Minibinder design against holo-[acyl-carrier-protein] synthase

Target, holo-[acyl-carrier-protein] synthase: MIIGTGIDLVDIPRFERTMTRTPRLRERLFAESERTLRLPSLAARYAAKEALIKALGGSDGVHWTEIEIASEPSGKPHFVLSGSTATVVEERGIVTLHLTLTHDAGLAAAFVVAEGAPL

Starting binder: GESDKKLLEVFKNPKIIEELLKKLKAGARASKGMSTEAKVQVIKKVFKEFFEKNGLEEYEKNV

Structure prediction before any mutation:
């Protein structure tokens, strides 16, 4: 069953200006493992986190640094959740988070599908 | 319901997702140099067409 879905789009040059102006955002928005990534990759992860929050229907109990986007050996991105954010996702009955993520030519796009248990 | 089952089938089909990614990248490249607003509209159209092609019109509101 589908618990929720979310889509988010990020303009990478605008994201880069924001991050340059406010360097503390890197620590506030990204897991430790993510913070050294190049700005286009961070923009994609920002889009992925926003899309997840939309799929959850809100941010109550969700902390951005508890949302990590990691890559499988194939290069496929997936969520790694921790803390209260992992609890929120589990309490919503979500079994699988599907993530489609790309960035190219100054734009990042993310599409998240939150799947619950089959009936 | 039925739209949810369809979305899962589509999302689990790697050929369909690869085509979406290809169209998203093409849209991003075609919109290079445009305003943020114009880029967003190009990508929204890619998602809208994807949902319509796959019988997922219900999900167009997420764009």
């Amino acid at each position: 069953m589908i618990i929720g879905t979310g889509i988010d789009l990020v303009d990478i040059p605008r994201f880069e200006r924001t991050m340059t102006r406010t360097p503390r955002l890197r620590e506030r928005l990204f897991a430790e493992s993510e913070r050294t990534l190049r700005l286009p990759s961070l923009a994609a992860r920002y889009a992925a986190k926003e899309a997840l929050i939309k799929a959850l229907g809100g941010s109550d109990g969700v902390h951005w640094t508890e949302i990590e986007i990691a890559s499988e050996p194939s290069g496929k991105p997936h969520f790694v959740l921790s803390g209260s954010t992992a609890t929120v996702v589990e309490e919503r009955g979500i079994v699988t988070l599907h993530l489609t993520l790309t960035h190219d030519a100054g734009l990042a796009a993310a599409f998240v599908v939150a799947e619950g248990a089959p009936l | 319901g039925e739209s949810d089952k369809k979305l899962l089938e589509v999302f689990k089909n790697p050929k369909i997702i690869e085509e979406l990614l290809k169209k998203l990248k093409a849209g991003a490249r075609a919109s290079k140099g445009m305003s943020t607003e114009a880029k967003v509209q190009v990508i929204k159209k890619v998602f809208k067409e994807f949902f319509e092609k796959n019988g997922l019109e219900e999900y167009e509101k997420n764009v």

Every binding effect described here, like every structure, was predicted by computation rather than measured.

Step 1. With p.Leu24Arg in helix 2 and p.Phe47Asp in helix 3, predicted affinity fell sharply, and the starting design remained the parent. Binder Leu24 had rested on target Thr102, and Phe47 on target Ile7 and Phe111; the edited binder could not be placed reliably. Burying charges against this largely nonpolar sheet was probably costly, though neither edit was tested alone.

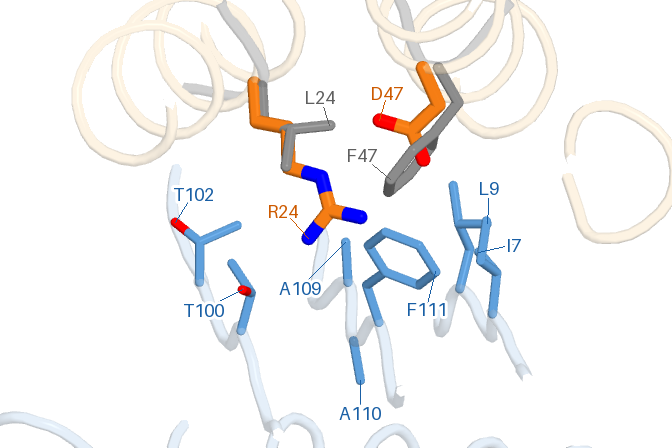
Edits p.Leu24Arg and p.Phe47Asp, with old side chains in gray, new ones in orange, and target residues including Ile7, Thr102 and Phe111 in blue. These views use one predicted model apiece and draw its polar contacts as dashes; the text follows the consensus of the predictions, so the two can differ.

Step 2. The helix 1 edit p.Asp4Met gave a poorer predicted binder and was dropped. Both side chains lay against target Ile2, so the contacts did not explain the loss.

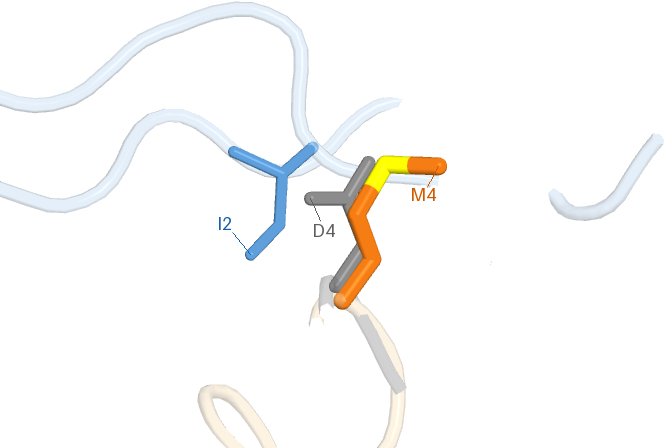
Edit p.Asp4Met beside target Ile2.

Step 3. After p.Ile17Ala in helix 2, the modelled interface deteriorated, and the parent stayed. Isoleucine had only grazed target Thr100, and alanine made no lasting contact. New contacts from binder Leu7 to target Phe111 and binder Val40 to target Leu9 did not compensate. Ile17 may have supported the binder's own fold.

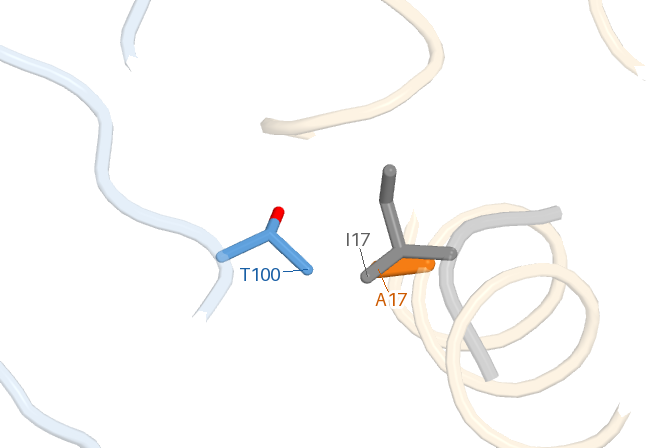
Edit p.Ile17Ala with target Thr100.

Step 4. The design carrying p.Ala28Glu in helix 2 was predicted to bind much more weakly and was discarded. Glutamate kept alanine's contacts with target Asp104 and Leu107 and hydrogen-bonded to the Asp104 backbone. However, it brought a negative charge close to that aspartate, and repulsion probably outweighed the new bond.

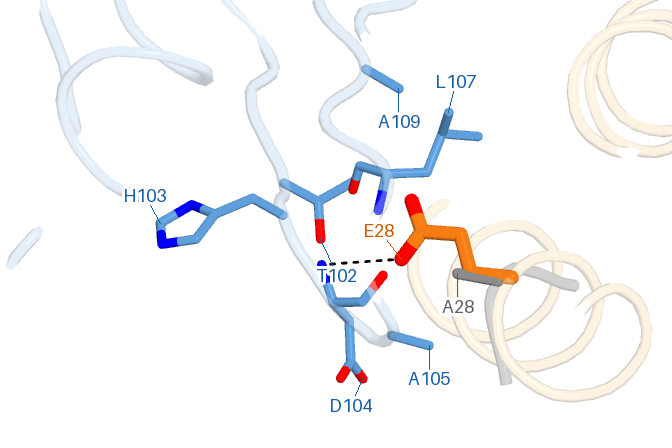
Edit p.Ala28Glu among target Thr102, Asp104 and Leu107.

Step 5. With p.Leu24Ala, predicted affinity fell, so leucine stayed. Alanine no longer reached target Thr102, which suggested that the longer side chain's cover of this strand was useful.

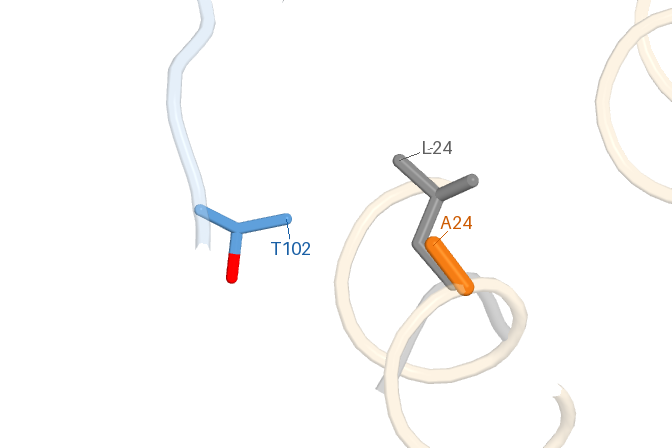
Edit p.Leu24Ala with target Thr102.

Step 6. Together, p.Leu7Tyr in helix 1 and p.Arg29Lys in helix 2 made a poorer predicted binder, and neither was kept. Tyrosine added target Thr5 and Phe111 to leucine's partners, Ile2 and Val113, while lysine preserved the salt bridge to target Asp104. Elsewhere, binder Leu24 lost target Thr102 and binder Tyr59 lost target Thr5. The larger ring may have shifted the helices, but its effect was not isolated.

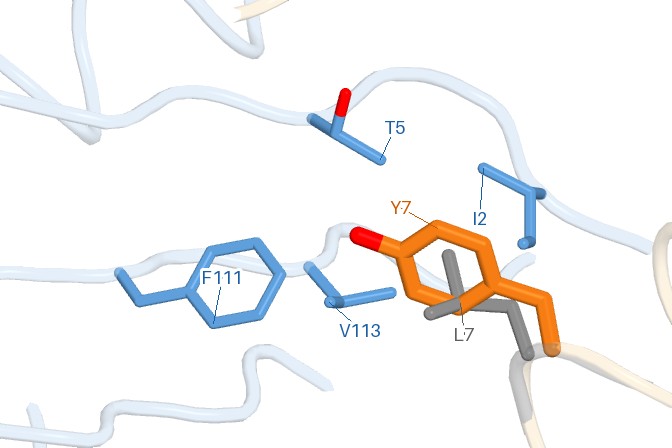
Edit p.Leu7Tyr among target Ile2, Thr5, Phe111 and Val113.

Step 7. On combining p.Lys12Leu in helix 1 with p.Arg29Pro, the modelled interface deteriorated severely, and the parent stood. Two salt bridges disappeared, from binder Lys12 to target Glu115 and from binder Arg29 to target Asp104. Leucine merely brushed target His98, and proline retained only target Ala105. Lacking a backbone amide hydrogen, proline may also have disturbed helix 2.

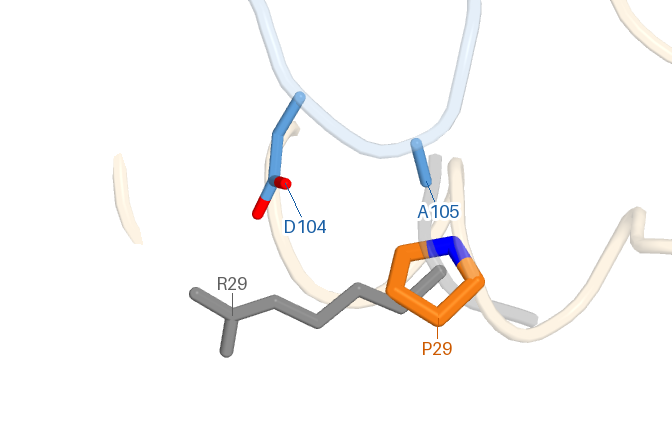
Edit p.Arg29Pro beside target Asp104 and Ala105.

Step 8. The helix 4 edit p.Asn62Tyr left predicted affinity about the same and was not adopted. A hydrogen bond to target Thr5 gave way to packing against the same residue, apparently an even trade.

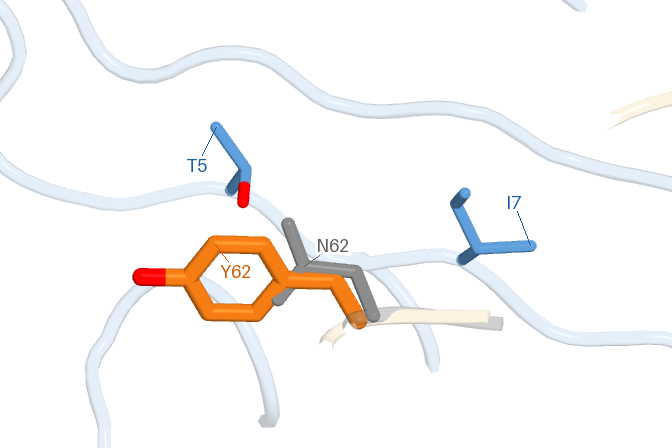
Edit p.Asn62Tyr with target Thr5 and Ile7.

Step 9. Pairing p.Phe11Gly in helix 1 with p.Ala28Trp produced a far poorer predicted binder, which was set aside. Glycine gave up phenylalanine's packing against target His98, Thr100, Phe111 and Val113. Tryptophan reached target Asp11 and hydrogen-bonded to the backbone of target Ala105 and Gly106, while binder Lys39 lost its salt bridge to Asp11. The uncovered patch, the bulky indole or both could have been responsible.

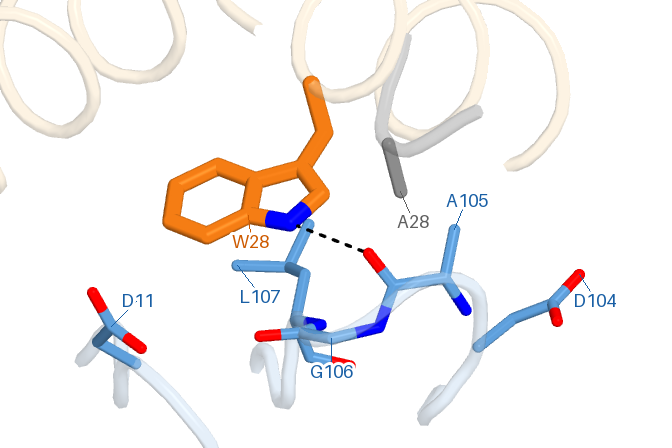
Edit p.Ala28Trp among target Asp11, Ala105, Gly106 and Leu107.

Step 10. With p.Leu21Gln and p.Ala28Val, both in helix 2, the design was predicted to bind more weakly and was dropped. Leucine had spanned target Thr100 and Thr102, whereas the polar glutamine touched only Thr100. Valine found no partners beyond alanine's, and binder Lys25 and Arg29 stopped packing against target Asp104. The loss could not be assigned to either edit.

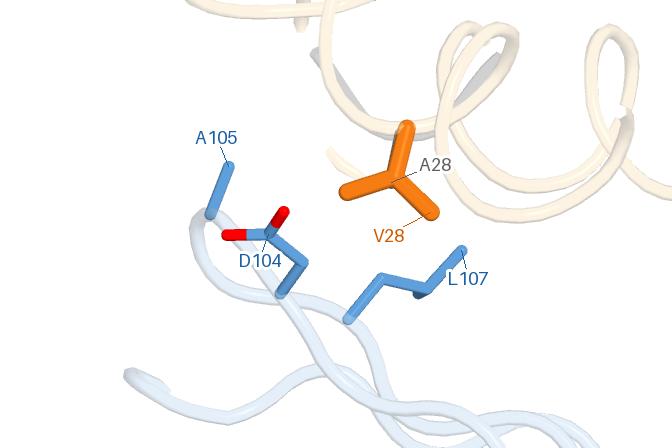
Edit p.Ala28Val near target Asp104, Ala105 and Leu107.

Step 11. After p.Ala28Lys, predicted affinity fell steeply, and the parent was retained. Lysine kept alanine's contacts and hydrogen-bonded to target Thr102, but binder Lys25 and Arg29 lost their hold on target Asp104, including the salt bridge. Another positive charge seemed to disrupt an existing pairing.

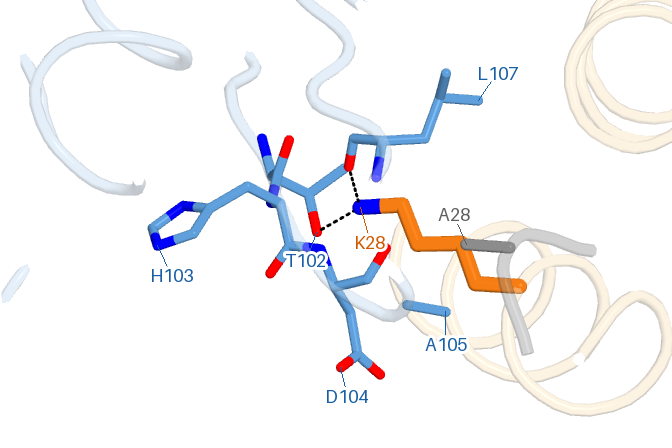
Edit p.Ala28Lys among target Thr102, Asp104 and Leu107.

Step 12. The edits p.Ile43Met in helix 3 and p.Tyr59Thr in helix 4 gave a comparable predicted binder and were not carried forward. Methionine covered target Leu9 and Leu107 as isoleucine had, while threonine hardly reached tyrosine's partner, target Thr5. Binder Phe47 gained target Ala109. Each edit may have been neutral, or their effects may have cancelled.

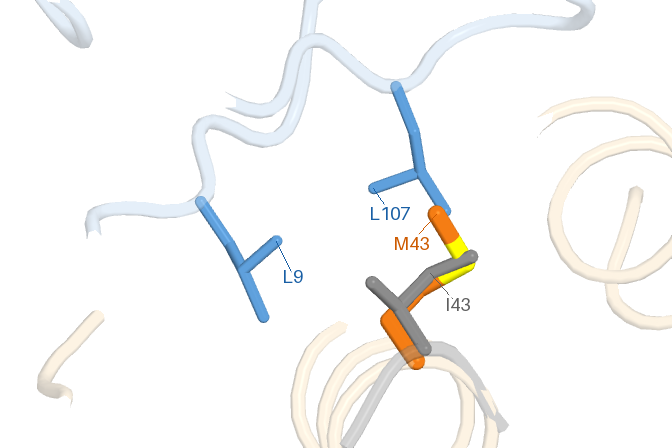
Edit p.Ile43Met with target Leu9 and Leu107.

Step 13. The loop edit p.Lys32Glu made no clear difference to predicted affinity and was not kept. Glutamate settled against target Ala105, which lysine had only skimmed. Tolerance of the reversal suggested that charge mattered little here.

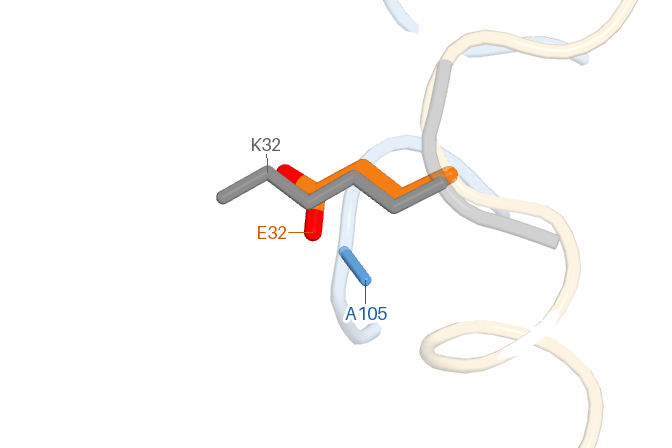
Edit p.Lys32Glu beside target Ala105.

Step 14. With p.Ala28Met, the modelled interface improved, and this design became the parent. Methionine kept target Asp104 and Leu107 and extended to target Thr102, His103, Ala108 and Ala109; binder Phe47 also gained Ala109. A flexible, uncharged chain apparently filled space left by alanine, without the charge that glutamate or lysine had brought.

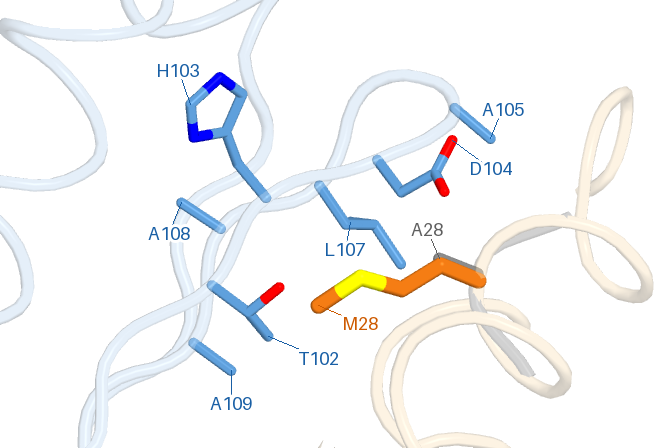
Edit p.Ala28Met among target Thr102, His103, Asp104, Leu107, Ala108 and Ala109.

Step 15. On adding p.Val40Phe in helix 3, predicted affinity rose, and the edit joined Met28 in the parent. Valine had scarcely met target Leu9, whereas the ring lay across target Leu9, Val10, Asp11 and Leu107. Binder Lys44 also came against Leu9. The broader nonpolar packing seemed to outweigh the loss of the salt bridge from binder Lys39 to target Asp11.

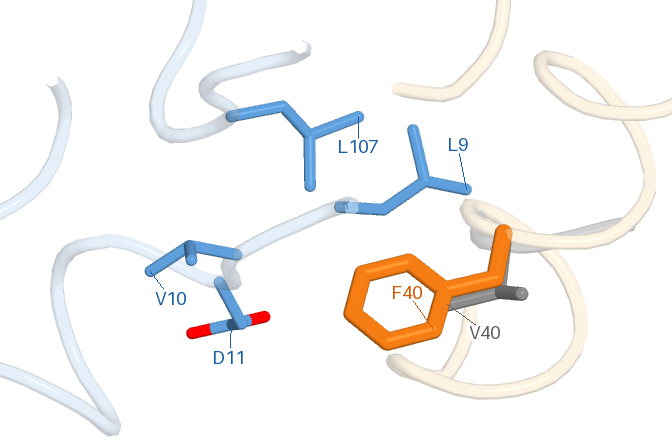
Edit p.Val40Phe with target Leu9, Val10, Asp11 and Leu107.

Step 16. Carrying p.Lys39Arg in helix 3, the design was predicted to bind about as tightly as the parent, so lysine stayed. Arginine maintained the contact with target Leu107 and added a hydrogen bond to the backbone of target Ala105. That bond may have offered little over bonding to water.

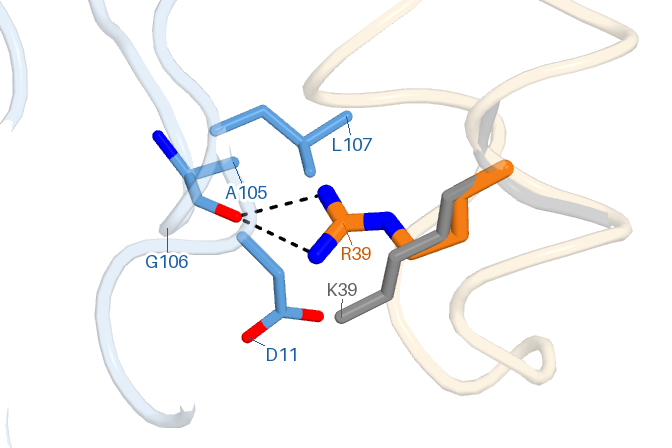
Edit p.Lys39Arg near target Asp11, Ala105 and Leu107.

Step 17. After p.Asp4Ser, predicted affinity was essentially unchanged, and the parent stood. Serine still touched target Ile2 but lacked the hydrogen bond that aspartate made to its backbone in this parent. Binder Phe11 regained target Thr100 and binder Lys12 its salt bridge to target Glu115, perhaps offsetting that loss.

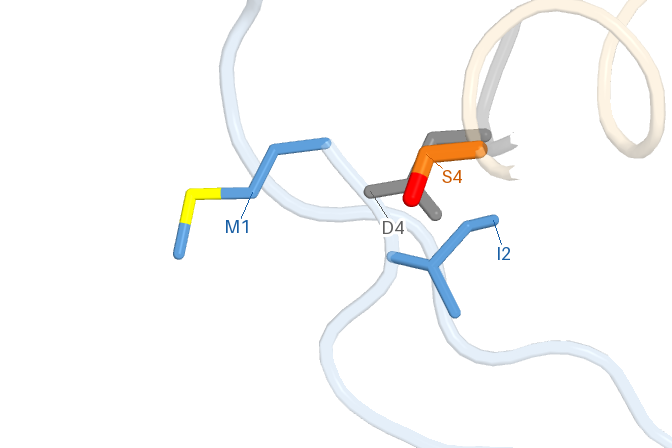
Edit p.Asp4Ser beside target Met1 and Ile2.

Step 18. Together, p.Phe11Met and p.Asn62Asp made a better predicted binder, and both were kept. Methionine preserved phenylalanine's packing against target His98, Phe111 and Val113. Aspartate retained the hydrogen bond to target Thr5 and added packing against Thr5 and Ile7. Binder Lys12 gained contact with target His98 and a salt bridge to target Glu115. Any of these changes might have helped, and neither edit could be credited alone.

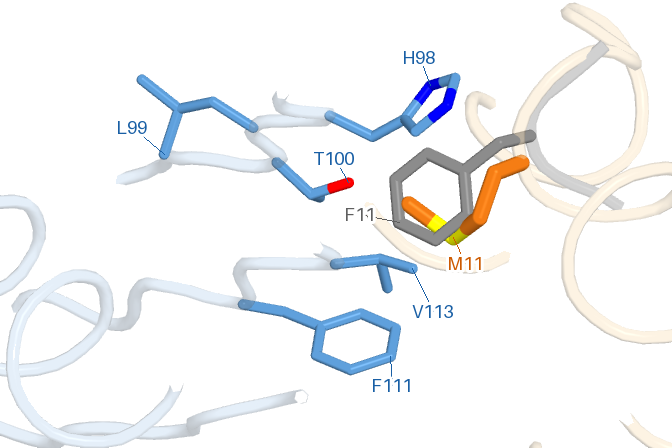
Edit p.Phe11Met among target His98, Phe111 and Val113.

The best design came from step 18 and carried p.Phe11Met, p.Ala28Met, p.Val40Phe and p.Asn62Asp. It was predicted to bind far more tightly than the starting design, and its interface was modelled with confidence.

Final binder: GESDKKLLEVMKNPKIIEELLKKLKAGMRASKGMSTEAKFQVIKKVFKEFFEKNGLEEYEKDV

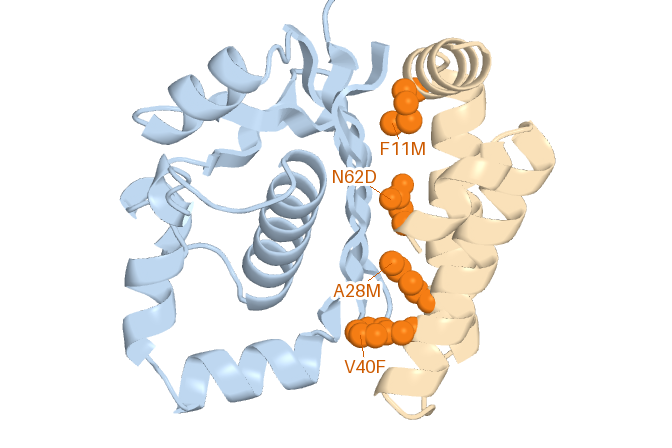
The whole final complex, with the target in pale blue, the binder in pale orange, and side chains that differ from the start as orange spheres.

Against this target, the predictions favored broad nonpolar cover of the strands. The clearest gains came from methionine at binder position 28, between target Thr102 and Ala109, and phenylalanine at 40, over target Leu9 and Leu107. Binder Leu7, Leu8, Leu21, Leu24, Ile43, Phe47 and Phe51 completed that surface, along with a sizeable nonpolar residue at 11, which did not have to be aromatic. Around it, the favored design paired binder Lys12 with target Glu115 and binder Arg29 with target Asp104, while binder Asp4, Thr36 and Asp62 hydrogen-bonded to target Ile2, Asp11 and Thr5, respectively.

The predictions disfavored either charge at binder position 28, alanine at 17 or 24, and methionine at 4. On the less direct evidence of paired edits, they also argued against charges at 24 and 47, glycine at 11 and proline at 29. Overall, they favored filling open space with uncharged side chains over adding a hydrogen bond alone.